Designing a minibinder against a fucose-specific lectin from Fusarium

Target sequence: MVSEPTRNIAAVESGGKSYVFYINSDHKLCYLLSPTGQNTNDFDQQTIKVPDINLKVKCGSEQIAAIAWEGKGGKEIRVYCVLEDKADPEKRGYVQEICFSSSNANGWELGLLGYAAPRPYVAEGVSLSASVQALPDRAEIKLFAFEKGKDGVKKVKLYSYSYTVQDWVSKTVSGKVVAW

Starting binder: SKAKEELKEYEQTEARNKEEIANMKKRIEEYEDNGSSPDELVKTQESYKELKEYQKKNLKALFKFYDEELKKQ

This is the structural model for those sequences.
């Protein structure tokens, strides 16, 4: 049986605009952008550009998630995708966060999730899911991903930002595995 | 070649950074659990922040080397 590739999109509303994030056939992280309050069927395509690097999603990955909220300095958007760890002997995929803040004149930038140990390696071909709770002085972000367990059992990992550590932390979501 | 040797140095630096970051992260978490001196915790958090900035710069260099390698193929 030939496995069909999974096509994923992730959508957010931010600053009166609709964003639809996706990965194109060249493994670039892209989005469609439409102003809310105009013709909602008209979308302009953009490619996410991070200064000083050529950002390339891991070949074959369509794993993507996105969140948005209003922060102190305005619009905040986070996109999560899977990059290849080329220094890893197994060339494993890991989740990389890409950040946009309207207070940052440089546009999109690498977020802290993805670089620093431990690297958030994820299982191939499964979903990413993210949520955000905006609070007056911070955003509480949760990223859920699947990690391939050594006994063949996939485990759900929860990544969240810790103000004490000033970095992302993770834990395995406890509870019974229903199915994988 | 000189480019391959430089890439290897960046990869070795990344490996060291990952280990140091994991160790320092654990130390910060231990301060939380044990109620350590506030001054020591703040100092460790500042050192951790500096290490993360250094790691980010090293990773961007790695991205550039890998991108240049692809263009040569």
């Amino acid at each position: 049986m030939v496995s069909e590739p999974t096509r994923n999109i992730a959508a957010v509303e931010s600053g009166g605009k609709s964003y639809v994030f996706y990965i194109n056939s060249d493994h670039k992280l892209c989005y469609l952008l439409s102003p809310t309050g105009q013709n909602t069927n008209d979308f302009d395509q953009q490619t996410i550009k991070v200064p000083d690097i050529n950002l390339k999603v891991k070949c074959g990955s369509e794993q993507i998630a996105a969140i948005a909220w209003e922060g102190k300095g305005g619009k905040e958007i986070r996109v999560y995708c899977v990059l290849e760890d080329k220094a890893d002997p197994e060339k494993r995929g890991y989740v990389q966060e890409i950040c946009f803040s309207s207070s940052n004149a440089n546009g999109w930038e690498l977020g802290l999730l993805g670089y620093a140990a431990p690297r958030p390696y994820v299982a191939e071909g499964v979903s990413l899911s993210a949520s955000v709770q905006a609070l007056p002085d911070r955003a509480e972000i949760k990223l859920f991903a699947f990690e391939k367990g050594k006994d063949g059992v996939k485990k759900v990992k929860l990544y969240s930002y810790s103000y004490t550590v000033q970095d992302w932390v993770s834990k395995t979501v406890s509870g019974k595995v229903v199915a994988w | 070649s000189k480019a391959k040797e430089e890439l290897k140095e960046y990869e070795q630096t990344e490996a060291r950074n990952k280990e140091e970051i994991a160790n320092m992260k654990k130390r910060i978490e231990e301060y939380e659990d044990n109620g350590s001196s506030p001054d020591e915790l703040v100092k460790t958090q500042e050192s951790y922040k500096e290490l993360k900035e250094y790691q980010k710069k090293n990773l961007k260099a790695l991205f550039k080397f890998y991108d240049e390698e692809l263009k040569k193929q």

Every structure here is a model, and every effect on binding is a prediction from scoring those modelled interfaces, not a measurement.

What happens with Tyr48→Asn + Gln55→Leu + Lys60→His, all on the binder's second helix? Tyr48 touches the target's Val165 and hydrogen-bonds to its Asp167, while Gln55 rests on target Tyr115. Lys60 reaches the target's Pro51 backbone, Ile53 and Glu109. The mutant is far inferior by the score, and the starting design remains the running best. No reliable bound arrangement emerges. Losing the salt bridge from Lys60 may matter, but the mutations cannot be separated.

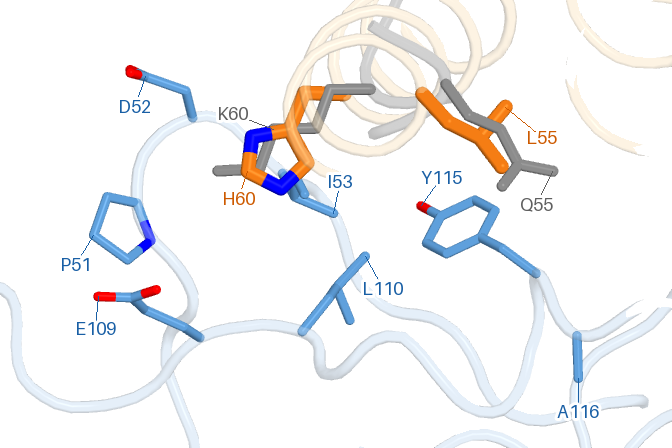
Lys60→His and Gln55→Leu near target Pro51, Glu109 and Tyr115, with old side chains gray, new ones orange and target residues blue. The close-ups each come from a single predicted structure, whose polar contacts are dashed; a bond that most other predictions lack is treated as absent in the text.

How does Glu14→Pro + Lys60→Leu + Tyr66→His fare? Besides changing Lys60, it replaces a first-helix salt bridge to target Arg119 and a ring lying against target Lys86. By the score it is much inferior, and the model cannot place it with confidence. Proline tends to disrupt helices, and leucine cannot make lysine's polar bonds, so either could contribute.

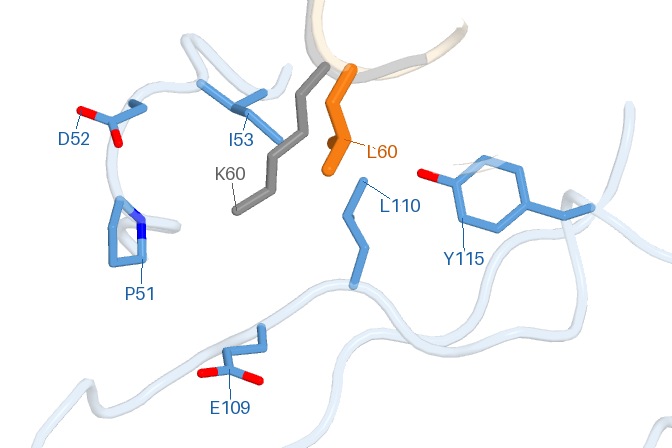
Lys60→Leu near target Pro51, Ile53 and Glu109.

Can the binder take Glu29→Asp + Tyr48→Phe + Lys64→Phe? Glu29 only grazes the target's Val165 and Val169, Lys64 grazes its Asp52, and Tyr48 bonds to its Asp167. This mutant also proves far inferior, with no dependable docking. Phenylalanine lacks the hydroxyl needed for the Asp167 bond, which is one possible cause.

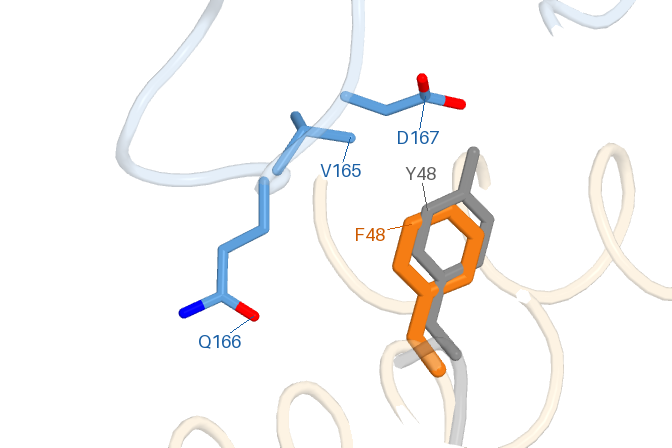
Tyr48→Phe beside target Val165, Gln166 and Asp167.

What about Ile28→Val + Lys56→Glu? The binder's Ile28 sits against target Thr164 and Val165, and its Lys56 pairs with target Glu109 while leaning on Tyr115. The score puts the pair far below the starting design, and the binding mode is uncertain. A glutamate facing Glu109 would plausibly be repelled, and valine has less reach than isoleucine.

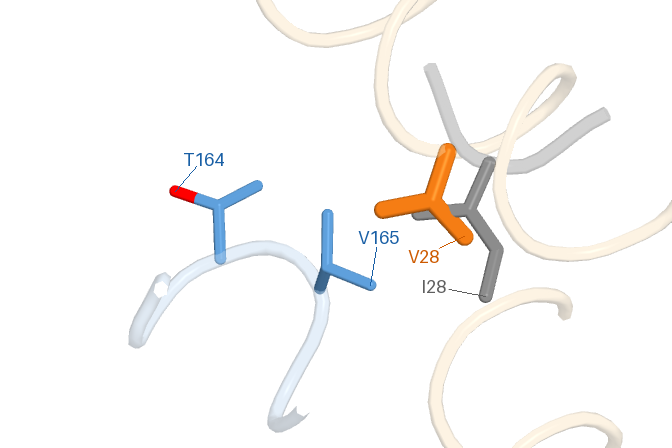
Ile28→Val next to target Thr164 and Val165.

Does Gln45→Arg + Lys52→Gln help or hurt? Gln45 hydrogen-bonds to the backbone of target Thr164. Lys52 lies against target Tyr115, bonds to its backbone and forms a salt bridge with Asp167. The mutant is superior by the score and becomes the running best. Arg45 keeps the backbone bond and adds packing on Thr164, while Gln52 touches target Leu112 and bonds to Asp167 and the Gln166 backbone. An amide both donates and accepts hydrogen bonds, which may suit this polar strand, though the credit is shared.

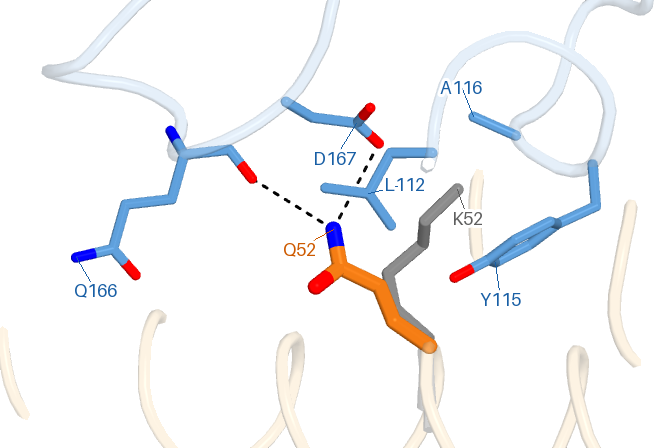
Lys52→Gln among target Leu112, Tyr115, Gln166 and Asp167.

What follows from Glu14→Gln + Lys18→Met? Both binder residues face the target's Arg119, Glu14 as a salt-bridge partner and Lys18 as a nearby like charge. The result is superior, and both mutations join the running best. Gln14 still hydrogen-bonds to Arg119, and Met18 spreads across target Tyr115, Ala116, Ala117 and Arg119. The likely gain is that a flexible, nonpolar side chain covers this loop without repelling the arginine.

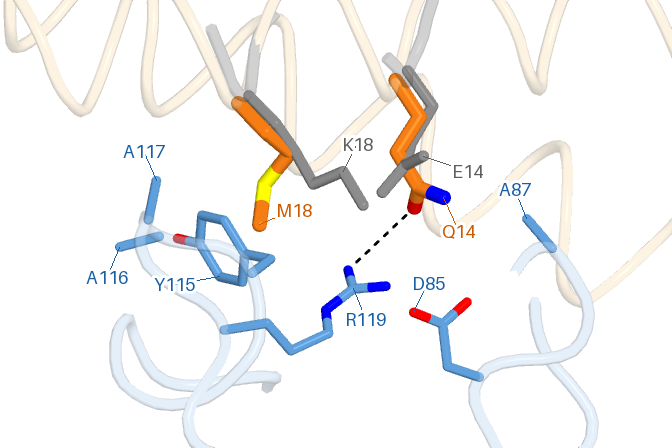
Lys18→Met and Glu14→Gln by target Tyr115, Ala116, Ala117 and Arg119.

What does Tyr66→Ala do on its own? The binder's tyrosine lies against target Lys86. The mutant is far inferior by the score and is dropped. Alanine still touches Lys86, but the binder's Phe63 loses target Leu110 and its Ile21 loses target Ala116. The large ring probably covers the lysine's hydrocarbon stem and helps seat the binder as a methyl group cannot.

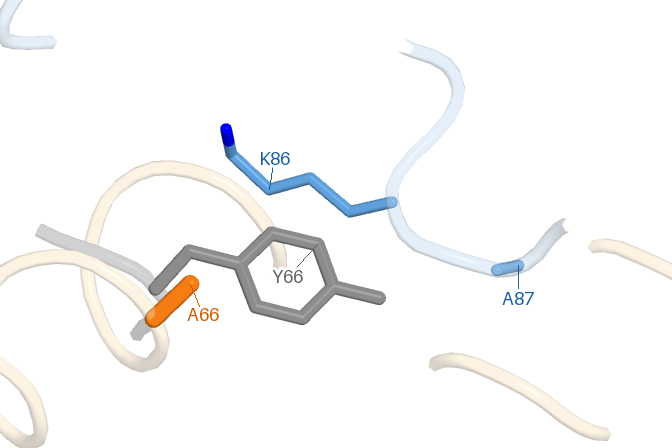
Tyr66→Ala beside target Lys86 and Ala87.

Where does Gln14→Phe + Glu32→Tyr + Leu70→Glu lead? Gln14 bonds to target Arg119, Glu32 sits at target Thr164, and Leu70 has no lasting contact. This combination scores as superior and is the new running best. Phe14 lies against the target's Tyr115 and Arg119, Tyr32 rests on its Thr164, and Glu70 forms salt bridges with the target's own Lys56 and Lys86. Aromatic rings pair well with tyrosine and arginine, and an acid complements lysines, but no single mutation is shown to be responsible.

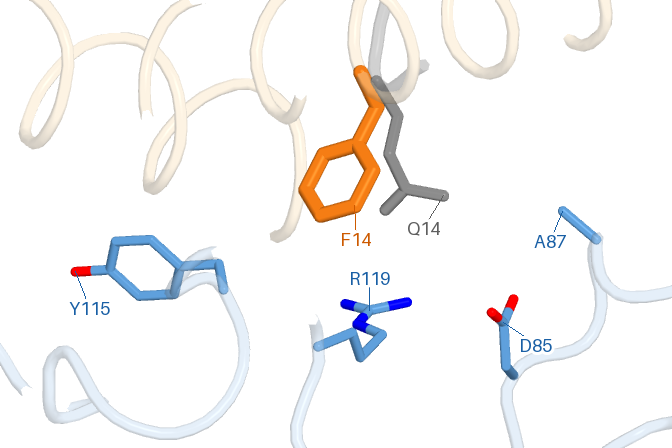
Gln14→Phe near target Tyr115 and Arg119.

How much changes with Met18→Ile + Phe63→Ile + Glu70→Leu? Met18 covers the target loop from Tyr115 to Arg119, Phe63 contacts target Ile53, Leu83 and Leu110, and Glu70 holds the two target lysines. By the score the mutant is about level, so the running best stays. Ile18 misses Ala116, Ile63 reaches only Ile53, and the salt bridges vanish. The contacts do not explain the tie, though it suggests those bridges are dispensable.

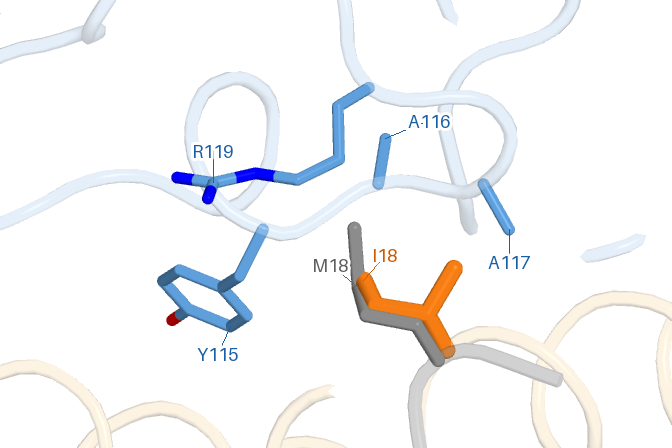
Met18→Ile against target Tyr115, Ala116, Ala117 and Arg119.

What comes of Lys25→Arg + Ile28→Lys + Leu59→Gly? Lys25 bonds to the backbones of target Ala117 and Trp168 and touches Val165, Ile28 now only brushes Thr164 and Val165, and Leu59 rests on target Tyr115. The outcome is far inferior. Arg25 adds a salt bridge with target Asp167 and Lys28 bonds to the Val165 backbone, but Gly59 hardly reaches Tyr115, and Lys60 loses target Glu109. Glycine removes packing and loosens helices, which may outweigh the added bonds.

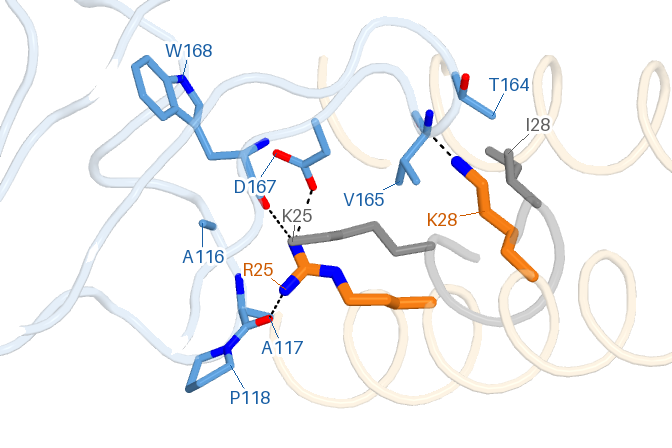
Lys25→Arg and Ile28→Lys near target Ala117, Val165, Asp167 and Trp168.

How does the score treat Lys49→Arg + Tyr66→Gln? Lys49 has no consistent partner at this stage, and Tyr66 lies on target Lys86. It rates the mutant inferior to the running best. Arg49 gains a hydrogen bond to target Gln166 and Gln66 still touches Lys86, but Glu70 loses its bridge to the target's Lys56. As with alanine, the missing ring is the likelier cause.

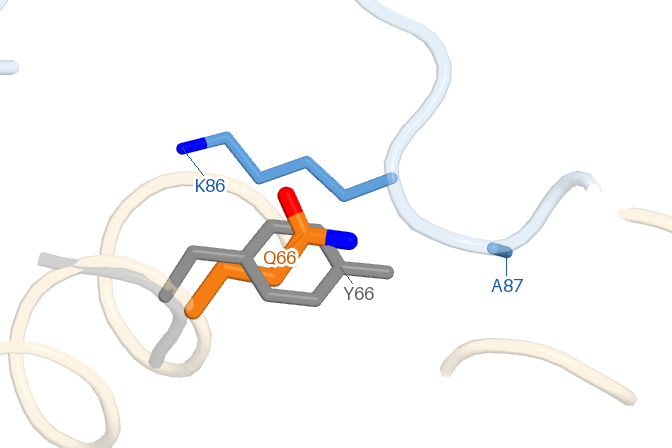
Tyr66→Gln beside target Lys86 and Ala87.

Is Lys60→Arg an even exchange, a gain or a loss? The lysine bonds to the target's Pro51 backbone, pairs with its Glu109 and lies across Ile53 and Leu110. Arginine is inferior by the score, so lysine stays. Both polar bonds survive, but the Leu110 contact goes, as does that of binder Lys64 with target Asp52. Shape seems to matter here as well as charge, with the broad guanidinium group perhaps fitting less well.

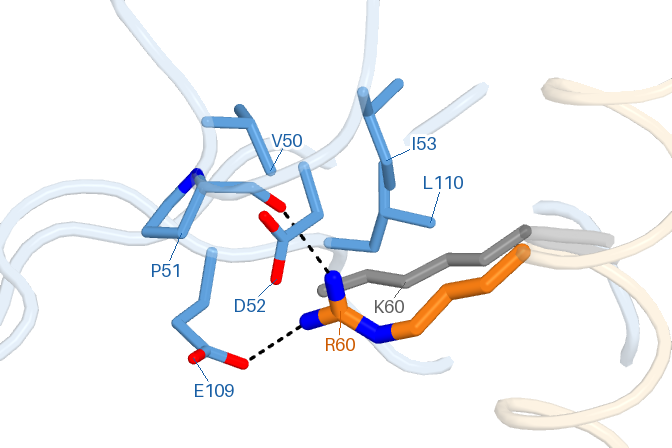
Lys60→Arg among target Pro51, Ile53, Glu109 and Leu110.

What is the effect of Gln52→Val + Lys56→Ile + Leu59→Glu? Gln52 touches target Leu112 and bonds to Gln166 and Asp167, the binder's Lys56 contacts target Glu109, Leu110 and Tyr115, and Leu59 also rests on Tyr115. The mutant comes out inferior and is set aside. Glu59 gains bonds to the target's Tyr94, Tyr115 and Arg119, but Val52 loses its hydrogen bonds and Ile56 keeps only Tyr115. Those losses, and the poorer helix-forming tendency of valine, may exceed the gains.

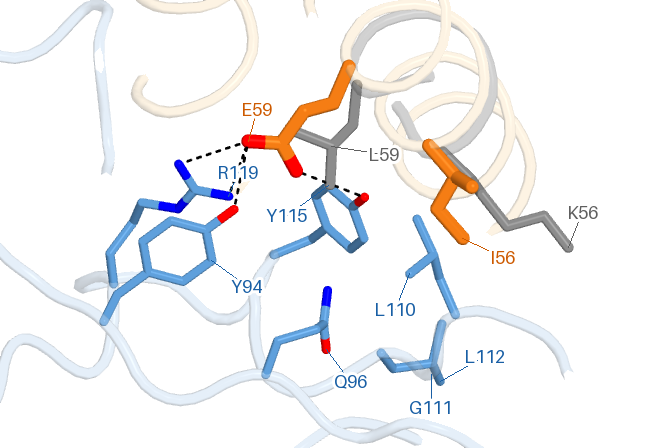
Leu59→Glu and Lys56→Ile near target Tyr94, Leu110, Tyr115 and Arg119.

What would Lys64→Glu + Tyr66→Leu do? Lys64 now leans on target Asp52, and Tyr66 on target Lys86. The score finds this mutant much inferior. Glu64 scarcely meets Asp52, Leu66 still touches Lys86, and binder Lys60 loses its bond to the Pro51 backbone. Two neighboring acids may repel, and a nonpolar side chain alone may not stand in for tyrosine.

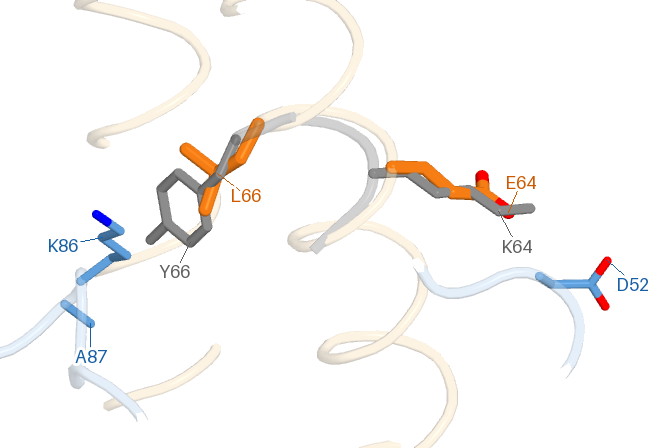
Tyr66→Leu and Lys64→Glu by target Asp52, Lys86 and Ala87.

And Glu11→Ala + Ala22→Ile + Asp67→Asn? Glu11 touches target Ala87, Ala22 skims target Ala117, and Asp67 hydrogen-bonds to target Asn54. Together the mutations are far inferior by the score. Ala11 nearly loses Ala87, Ile22 settles against Ala117, and Asn67 bonds to the Asn54 backbone. These modest shifts do not explain so large a drop, though removing two acids near the target's lysine-bearing loops could contribute.

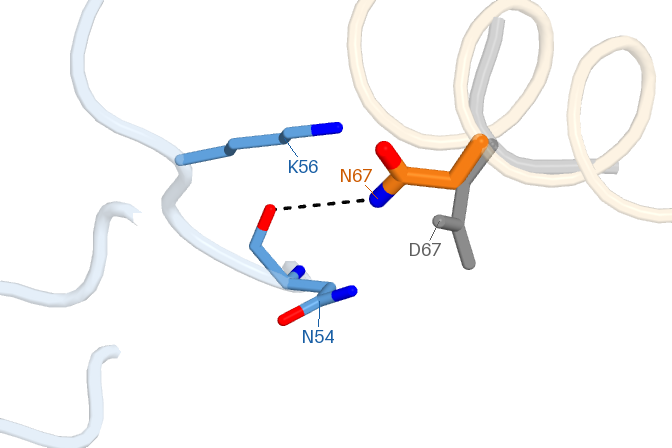
Asp67→Asn near target Asn54 and Lys56.

How does Tyr48→Asn behave alone? In the running best, the tyrosine both touches and hydrogen-bonds to target Asp167. The mutant is superior by the score and takes over as the running best. Asn48 keeps the hydrogen bond with much less bulk, and neighboring Arg45 rests against target Thr164. The position seems to need a hydrogen-bonding group more than a ring. This mutation also appeared in the first mutant, a reminder that a poor combination can hide a useful change.

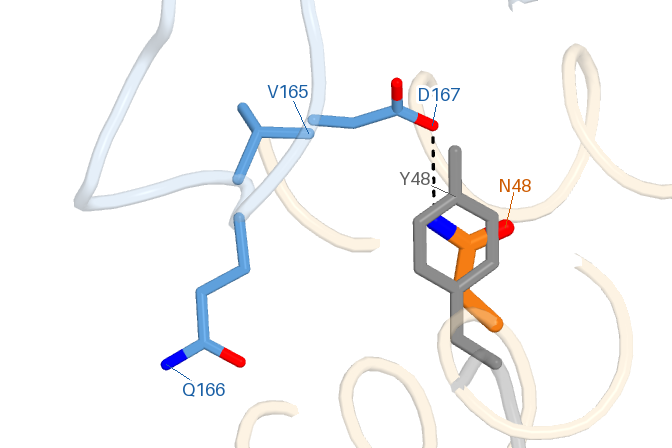
Tyr48→Asn beside target Val165, Gln166 and Asp167.

What results from Ile21→Gln + Tyr54→Gln + Lys56→Leu? Ile21 touches target Ala117, Tyr54 makes no regular contact, and the binder's Lys56 lies on target Leu110 and Tyr115. The score is essentially unchanged, and the mutations are not kept. Gln21 only skims the target, Gln54 stays clear of it, and Leu56 preserves both contacts, while binder Lys25 gains a salt bridge to target Asp167. Position 56 may contribute more through its hydrocarbon portion than its positive charge.

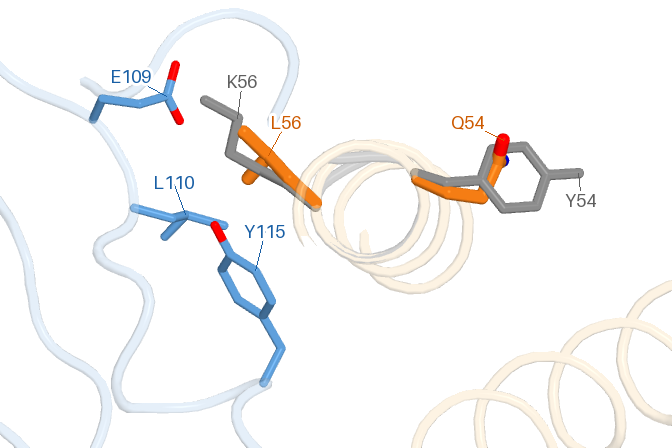
Lys56→Leu and Tyr54→Gln, shown with target Glu109, Leu110 and Tyr115.

What about Gln55→Asp + Lys60→Tyr? Gln55 rests on target Tyr115, and Lys60 links the target's Pro51, Ile53, Glu109 and Leu110. By the score the pair is far inferior. Asp55 hardly reaches Tyr115, and Tyr60 keeps the nonpolar contacts but neither polar bond. Binder Lys56 picks up Glu109, apparently without making up for the losses.

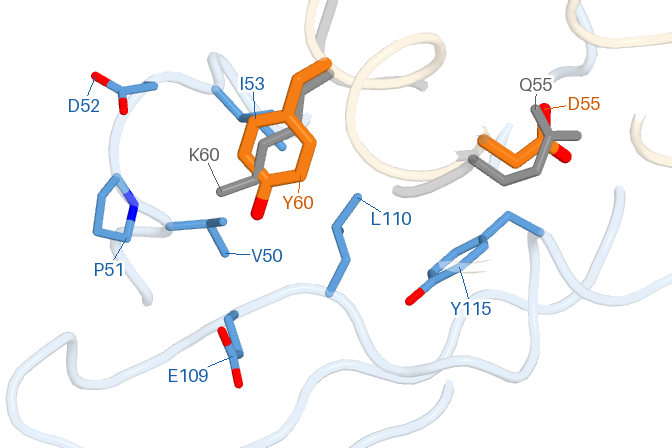
Lys60→Tyr and Gln55→Asp near target Pro51, Ile53, Glu109 and Tyr115.

The best design overall carries Glu14→Phe + Lys18→Met + Glu32→Tyr + Gln45→Arg + Tyr48→Asn + Lys52→Gln + Leu70→Glu. It is far superior to the starting design by the score, and its interface is predicted with confidence.

Final binder: SKAKEELKEYEQTFARNMEEIANMKKRIEEYYDNGSSPDELVKTRESNKELQEYQKKNLKALFKFYDEEEKKQ

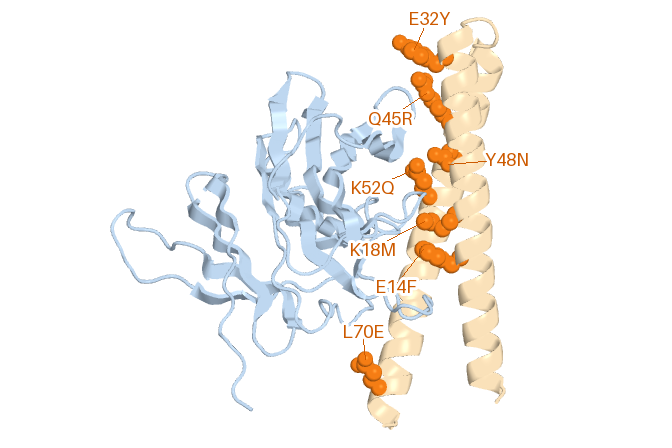
The final complex, with the target pale blue, the binder pale orange and side chains that differ from the start as orange spheres.

The predictions favor a binder that surrounds the target's Tyr115 to Arg119 loop with nonpolar surface, from Phe14, Met18 and Leu59, supported by Gln55 and the stem of binder Lys56. Along the target's Thr164 to Trp168 stretch they favor hydrogen-bonding side chains: Lys25, Arg45 and the amides Asn48 and Gln52, with Tyr32 packing alongside. Further along the second helix, they favor lysine at 60, reaching target Pro51 and Glu109, a hydrophobic residue at 63 against target Ile53, and tyrosine at 66 against target Lys86. Every mutant that replaces Lys60 or Tyr66 is inferior, and single mutations support both.

On the weaker evidence of combined mutations, the predictions also argue against acids at binder positions 56 and 64, which face target acids, and against a positive charge at 18, beside target Arg119. The same goes for proline or glycine within the helices, losing the hydrogen bonds at 48 and 52, and removing the acids at 11 and 67. An added salt bridge is no guarantee of tighter predicted binding, particularly when packing is lost along with it.